Editing a minibinder against a Micrococcaceae PKD domain-containing protein

Target, a PKD domain-containing protein from Micrococcaceae (possibly just one domain of it): MGRAFQESPIQPATIGSQPGPHTLRGQDTNFYADAHQQDFDVILLGQKVHITATPVAYTWNYGDGTVIGPTVSSGAPLPEDRIGEQTKTSHAYGATGKYAITVTTHFNGSYSVNGGPTLPIADQGHFTSAPLGLTVWRAITLNYADDCNTNPNGVGC

Starting design, an 81-residue minibinder: MVKLDKKNKIIYLYAKNLGIEKALLLVVDVIQKMYPDYEIEEIEAIEGKNEKGKTYELLLTAKDKDGKEKKKKLKLKKVQD

This is the structural model for those sequences.
């Protein structure tokens, strides 16, 4: 039963980021996953088997060498005015670059044979998302010595 | 809302009370589209001020198709309602 569960057509979580697809170096970027219970039928040794997969934990790979989990938090989107806040699934990148983020969703499984009683599957299923692309930028703010009225050739004029 | 003046290399950003960091995140895709033959690697924003509000000169560090470093300049003007 465990091998059939591991090879099942379970849809991996989809993930999102805020901000995205661009963020700033050192800024907390919020990541969240959308995963849900899935049900499917397979034929094993001539028997009809119904499998239920329930997401219970998440392992986040932020693409810069940081891996967190398994944790129970899938995260959630922030409202626009709270983007930049630290969350349980947020990450701040220390370097500019292009990163690929994945989440591995850990599923508990159960099954029934030919409509019989529901039994647990001993081992979890682990299913990794498609990568989310994120570009990290460095922004520096420098002040003028003069404004444009005083120095029309100054920076930003 | 974002408006682009390609001739003069100016990006107009219509947003209230937006810091330069969030402003840059809103316009990065526009910047990349202005320079499709380059890979933009770094953006430096230099703040200025005129009678109409804050302006920024954006200094872009980019690489061409041969991997050579190039510097590009454009302006970002924040327009408040």
């Amino acid at each position: 039963m465990g091998r059939a569960f591991q090879e099942s057509p379970i849809q991996p979580a989809t993930i999102g980021s805020q901000p995205g697809p661009h963020t700033l170096r050192g800024q907390d970027t919020n990541f969240y996953a959308d995963a849900h219970q899935q049900d499917f039928d397979v034929i094993l040794l001539g028997q009809k088997v119904h499998i239920t997969a329930t997401p219970v934990a998440y392992t986040w790979n932020y693409g810069d060498g940081t891996v967190i989990g398994p944790t129970v938090s899938s995260g959630a989107p922030l409202p626009e005015d709270r983007i930049g806040e630290q969350t349980k699934t947020s990450h701040a990148y220390g370097a500019t670059g292009k990163y690929a983020i994945t989440v591995t969703t850990h599923f508990n499984g159960s099954y029934s044979v030919n409509g019989g009683p529901t039994l647990p599957i001993a081992d979890q299923g682990h299913f990794t998302s498609a990568p989310l692309g994120l570009t990290v930028w460095r922004a520096i703010t420098l002040n003028y010595a003069d404004d444009c009225n005083t120095n029309p050739n100054g920076v930003g004029c | 809302m974002v408006k682009l003046d390609k001739k003069n290399k100016i990006i107009y950003l219509y947003a209230k009370n937006l810091g330069i960091e969030k402003a840059l995140l809103l316009v990065v895709d526009v910047i990349q589209k202005m320079y499709p033959d380059y890979e933009i690697e770094e953006i430096e924003a230099i703040e200025g001020k005129n009678e109409k509000g804050k302006t920024y000169e954006l200094l872009l560090t980019a690489k061409d198709k041969d991997g050579k470093e190039k510097k590009k300049k454009l302006k970002l003007k924040k327009v408040q309602d």

The site includes a target strand running from Trp137 to Leu142, followed by Asn143 and Tyr144 in a loop. It also takes in the stretch from Pro19 to Leu24, along with Gln27, Lys98 and loop residues such as Glu80 and Ile83. None of these binders has been made or assayed; all structures and binding effects are predictions.

Each design carries one edit to the running best. At first that is the starting design, which the modelling cannot place reliably on the target.

1. The first design has methionine in place of Lys49, a binder loop residue with no dependable target contacts. Predicted binding is essentially unchanged. Trading the charge for a flexible, nonpolar side chain leaves the binder's placement uncertain.

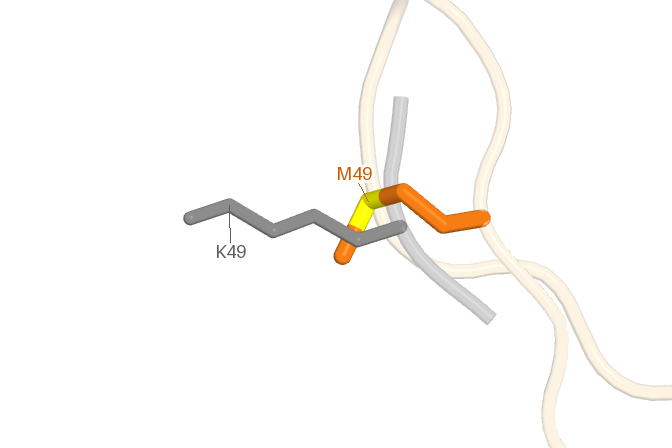
Methionine in place of Lys49, with the old side chain gray and the new one orange; target residues, blue in close-ups, are too distant to appear here. Each close-up shows one of several predicted models, with close polar atoms joined by dashes; the text counts only contacts that most of the models share.

2. Proline goes in place of Ile43, in the binder's third strand, where no partner can yet be assigned. The design is inferior by the score. Its pose is still unsettled, but a plausible cause is that proline lacks the backbone NH used in strand pairing.

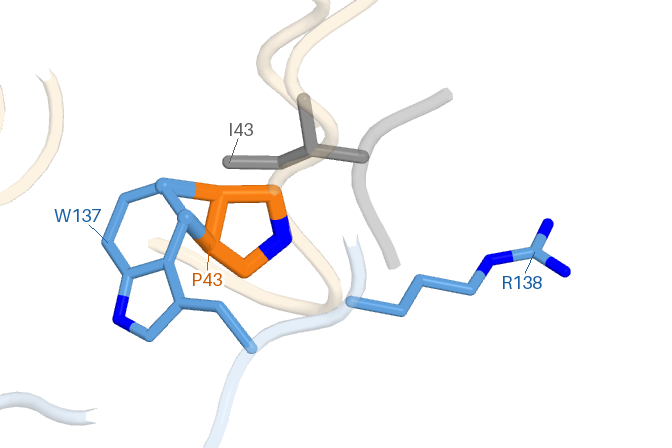
Proline in place of Ile43, with target Trp137 and Arg138.

3. In the binder's first helix, alanine stands in place of Glu21, whose contacts are unknown. Predicted binding stays about level. Removing this acidic side chain is not enough to define a binding mode.

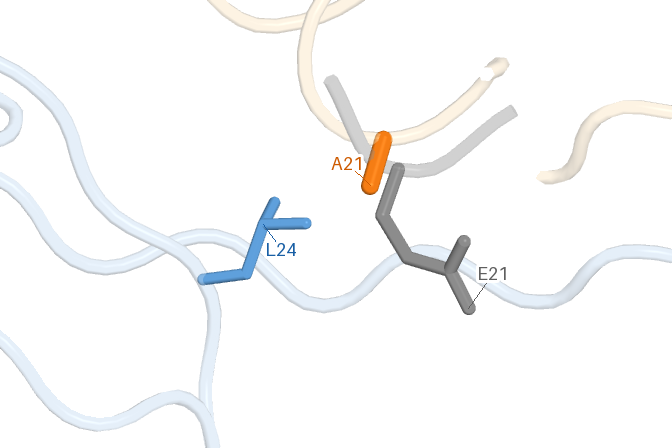
Alanine in place of Glu21, with target Leu24.

4. This design puts aspartate in place of Glu42, a third-strand residue with no established partner. The modelled interaction gets weaker. No reliable pose emerges to explain it, though aspartate generally suits strands less well than glutamate.

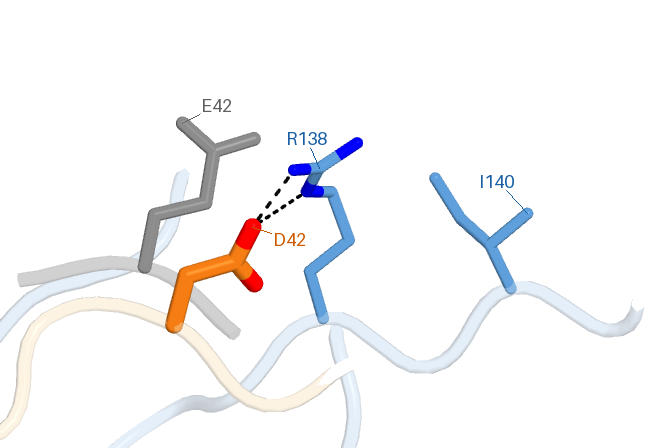
Aspartate in place of Glu42, with target Arg138 and Ile140.

5. Further along that strand comes leucine in place of Ala45, also without assignable contacts. The prediction hardly moves. The added hydrophobic surface gives the binder no definite place to sit.

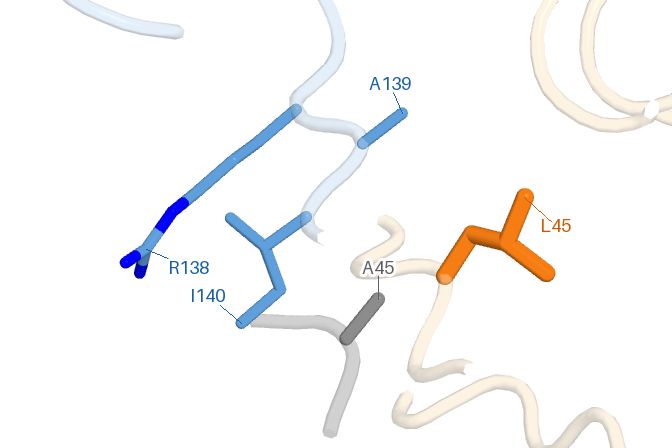
Leucine in place of Ala45, with target Arg138, Ala139 and Ile140.

6. The same position takes a large aromatic, tryptophan in place of Ala45. This is predicted to weaken binding. The ring may be hard to accommodate, but the pose is too uncertain to show a clash.

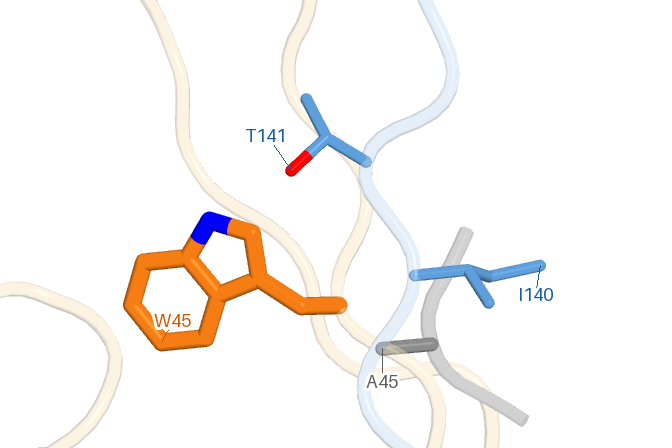
Tryptophan in place of Ala45, with target Ile140 and Thr141.

7. Back on the helix, tyrosine goes in place of Leu25, whose partners are undetermined. Predicted binding is about the same. The aromatic ring and its hydroxyl leave the docking unresolved.

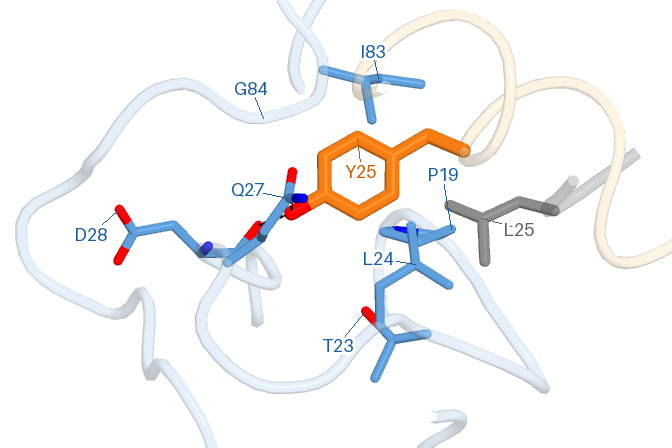
Tyrosine in place of Leu25, with target residues including Pro19, Leu24, Gln27 and Ile83.

8. Lysine in place of Glu57 reverses a charge in the binder's fourth strand, at a position with no known contacts. The design is roughly level with the running best, and there is still no trustworthy interface to interpret.

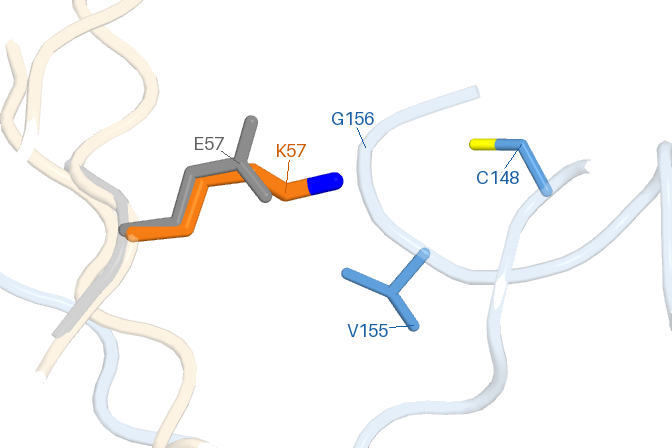
Lysine in place of Glu57, with the old binder overlaid on the new pose and target Cys148, Val155 and Gly156 drawn.

9. A polar option follows in the third strand, glutamine in place of Ala45. Predicted binding is reduced. The placement remains doubtful, so contacts offer no explanation, and size alone seems insufficient because leucine is tolerated here.

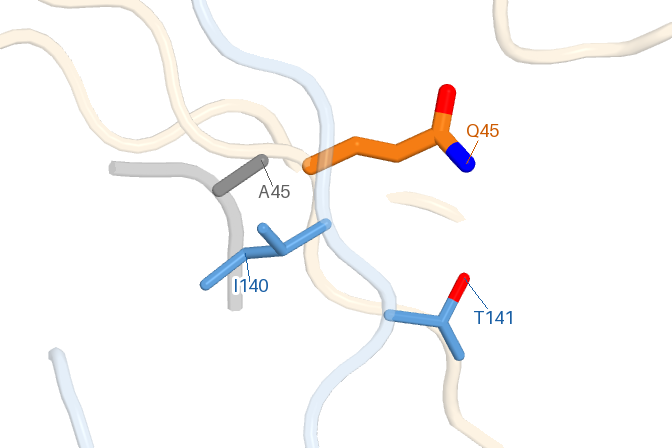
Glutamine in place of Ala45, with target Ile140 and Thr141.

10. Aspartate in place of Leu25 puts a charge at the helix position edited in design 7. The result is inferior by the score, again without a settled pose. Since leucine and tyrosine fare alike, this position may prefer a large, mostly nonpolar side chain, or aspartate may destabilize the helix.

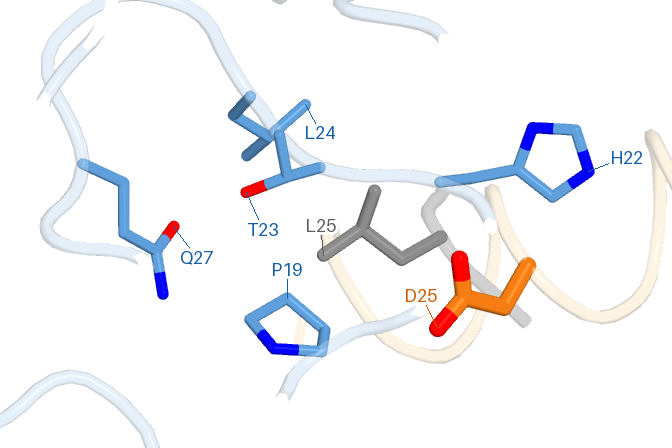
Aspartate in place of Leu25, with target Pro19, His22, Thr23, Leu24 and Gln27.

11. The binder loop receives proline in place of Lys49, which has no assignable contacts. Predicted binding is greatly improved, and this design becomes the running best. The binder now has a defined pose, with Pro49 resting against target Tyr144. Proline rings often sit well on aromatic faces, and proline also restricts the backbone. Methionine removes the same charge to no effect, so ring shape or loop rigidity is the likelier cause.

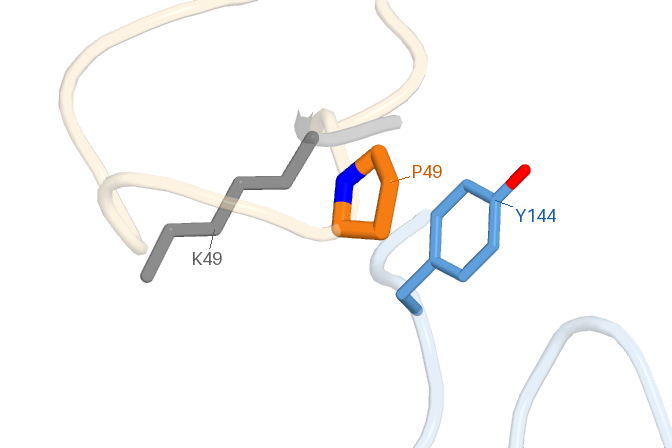
Proline in place of Lys49, with target Tyr144.

12. With Pro49 retained, leucine goes in place of Val28, a helix residue touching target Pro19, His22, Leu24 and Trp137. The modelled interaction gets stronger, and the edit is carried forward. Leu28 keeps the latter three partners and exchanges Pro19 for Thr23. Elsewhere, binder Leu25 loses contact with target Ile83, and binder Asp29 loses its hydrogen bonding to target His22. The longer side chain probably fills this patch well enough to outweigh those losses, and leucine also favors a helix more than valine does.

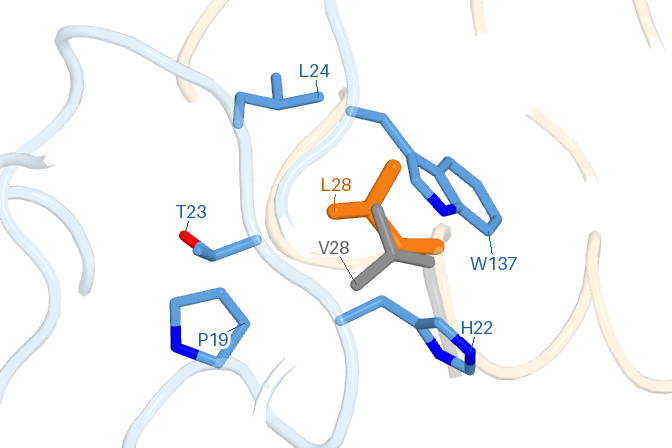
Leucine in place of Val28, with target Pro19, His22, Thr23, Leu24 and Trp137.

13. Next is isoleucine in place of Glu21, which in the running best hydrogen-bonds to target Gln27. The edit is predicted to strengthen binding and joins Pro49 and Leu28. Ile21 gives up the hydrogen bond and lies against target Gln27 and Thr141, suggesting that uncharged packing suits this spot better than a carboxylate. Alanine brings no gain in design 3, but it is smaller and is tried in a binder with no defined pose.

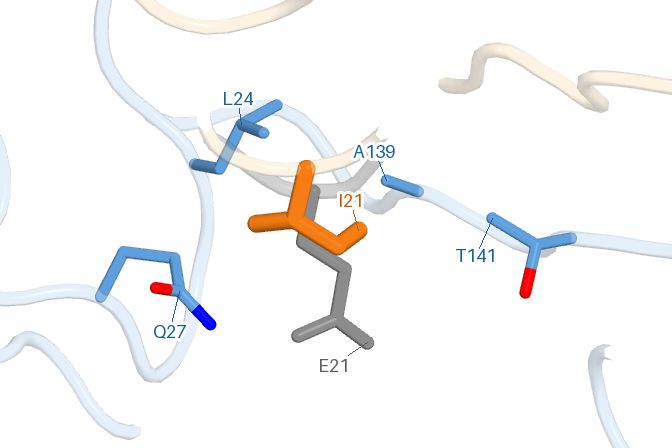
Isoleucine in place of Glu21, with target Leu24, Gln27, Ala139 and Thr141.

14. In the third strand, leucine stands in place of Ile46, which touches target Leu142. Predicted binding is effectively unchanged, so Ile46 stays. Leu46 reaches target Tyr144 and Val155 as well as Leu142, a reminder that touching more residues need not improve a design.

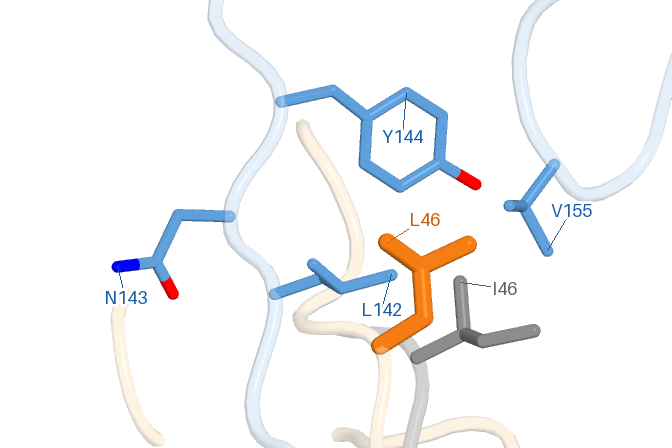
Leucine in place of Ile46, with target Leu142, Asn143, Tyr144 and Val155.

15. This design has threonine in place of Ile21, the helix residue lying against target Gln27 and Thr141. It is comparable by the score, and the running best keeps isoleucine. Thr21 touches only Gln27, while binder Ile43 picks up target Ala139. The Thr141 contact therefore looks dispensable or replaceable. What may matter more is that both side chains are uncharged and beta-branched.

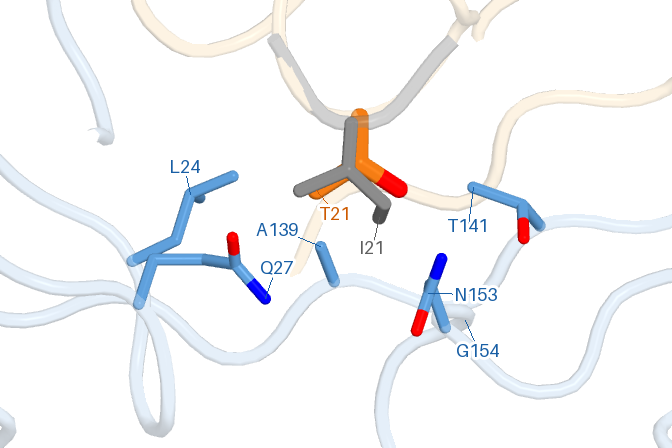
Threonine in place of Ile21, with target residues including Leu24, Gln27, Ala139 and Thr141.

16. Aspartate goes in place of Glu41, a third-strand residue whose backbone hydrogen-bonds to that of target Arg138. The modelled interaction is about as strong as before, and the edit is not kept. Asp41 preserves the bond, while binder Ile43 shifts its packing from target Trp137 to Ala139. A contact made through the backbone plausibly depends little on side-chain length.

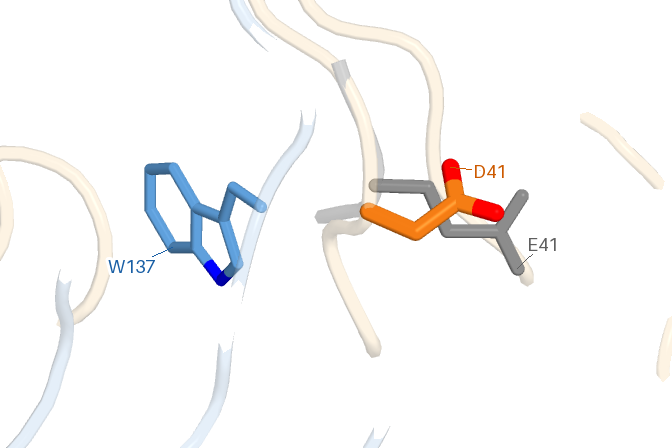
Aspartate in place of Glu41, with target Trp137.

17. The neighboring position takes glutamine in place of Glu42, which lies against target Arg138 and Ile140 and forms a salt bridge with that arginine. Predicted binding shows no real change, so Glu42 remains. Gln42 retains both packing partners and hydrogen-bonds to Arg138, which suggests that reach and a polar tip matter more than charge. That would fit the poorer result with the shorter aspartate in design 4, although that design has no reliable pose.

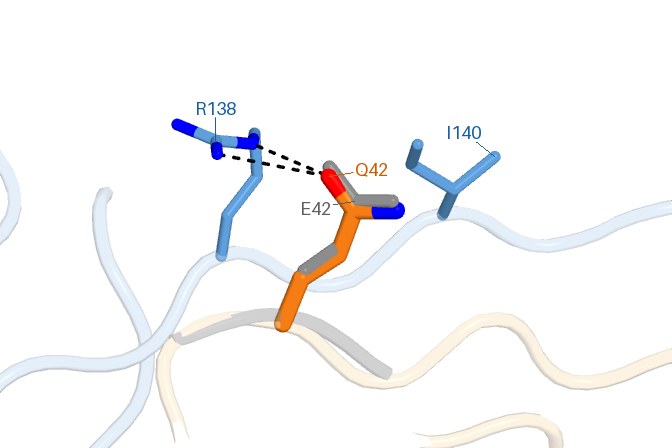
Glutamine in place of Glu42, with target Arg138 and Ile140.

The overall best is design 13: MVKLDKKNKIIYLYAKNLGIIKALLLVLDVIQKMYPDYEIEEIEAIEGPNEKGKTYELLLTAKDKDGKEKKKKLKLKKVQD

It carries proline in place of Lys49, leucine in place of Val28 and isoleucine in place of Glu21. It is far superior to the start by the score, and its interface is predicted with confidence.

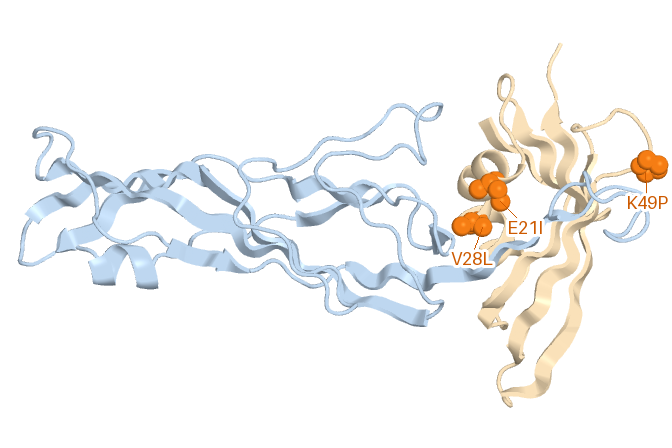
The whole final complex, with the target pale blue, the binder pale orange and the side chains that differ from the start as orange spheres.

The predictions favor a binder that pairs a strand with the target's strand and lays a helix alongside it. Binder Glu41, Ile43, Ala45 and Glu47 make backbone hydrogen bonds along target Arg138, Ile140 and Leu142. Beyond this pairing, proline at binder position 49 meets target Tyr144 and gives the largest predicted gain. Within the binder strand, position 42 accepts glutamate or glutamine against target Arg138, and position 46 accepts isoleucine or leucine against target Leu142. Binder Glu39 also forms a salt bridge with target Lys98, though no edit tests its value.

On the binder helix, the predictions favor leucine at 28, which joins binder Ile31, Gln32, Ile40 and Ile43 around target Trp137. They also favor an uncharged, branched residue at 21, either isoleucine or threonine, against target Gln27. Binder Leu25 covers target Pro19, Leu24 and Gln27 and is probably best kept large and mostly nonpolar. The choices to avoid in the binder are proline at 43, aspartate at 25 or 42, and tryptophan or glutamine at 45, with the caveat that these predicted losses all come from designs without a settled pose.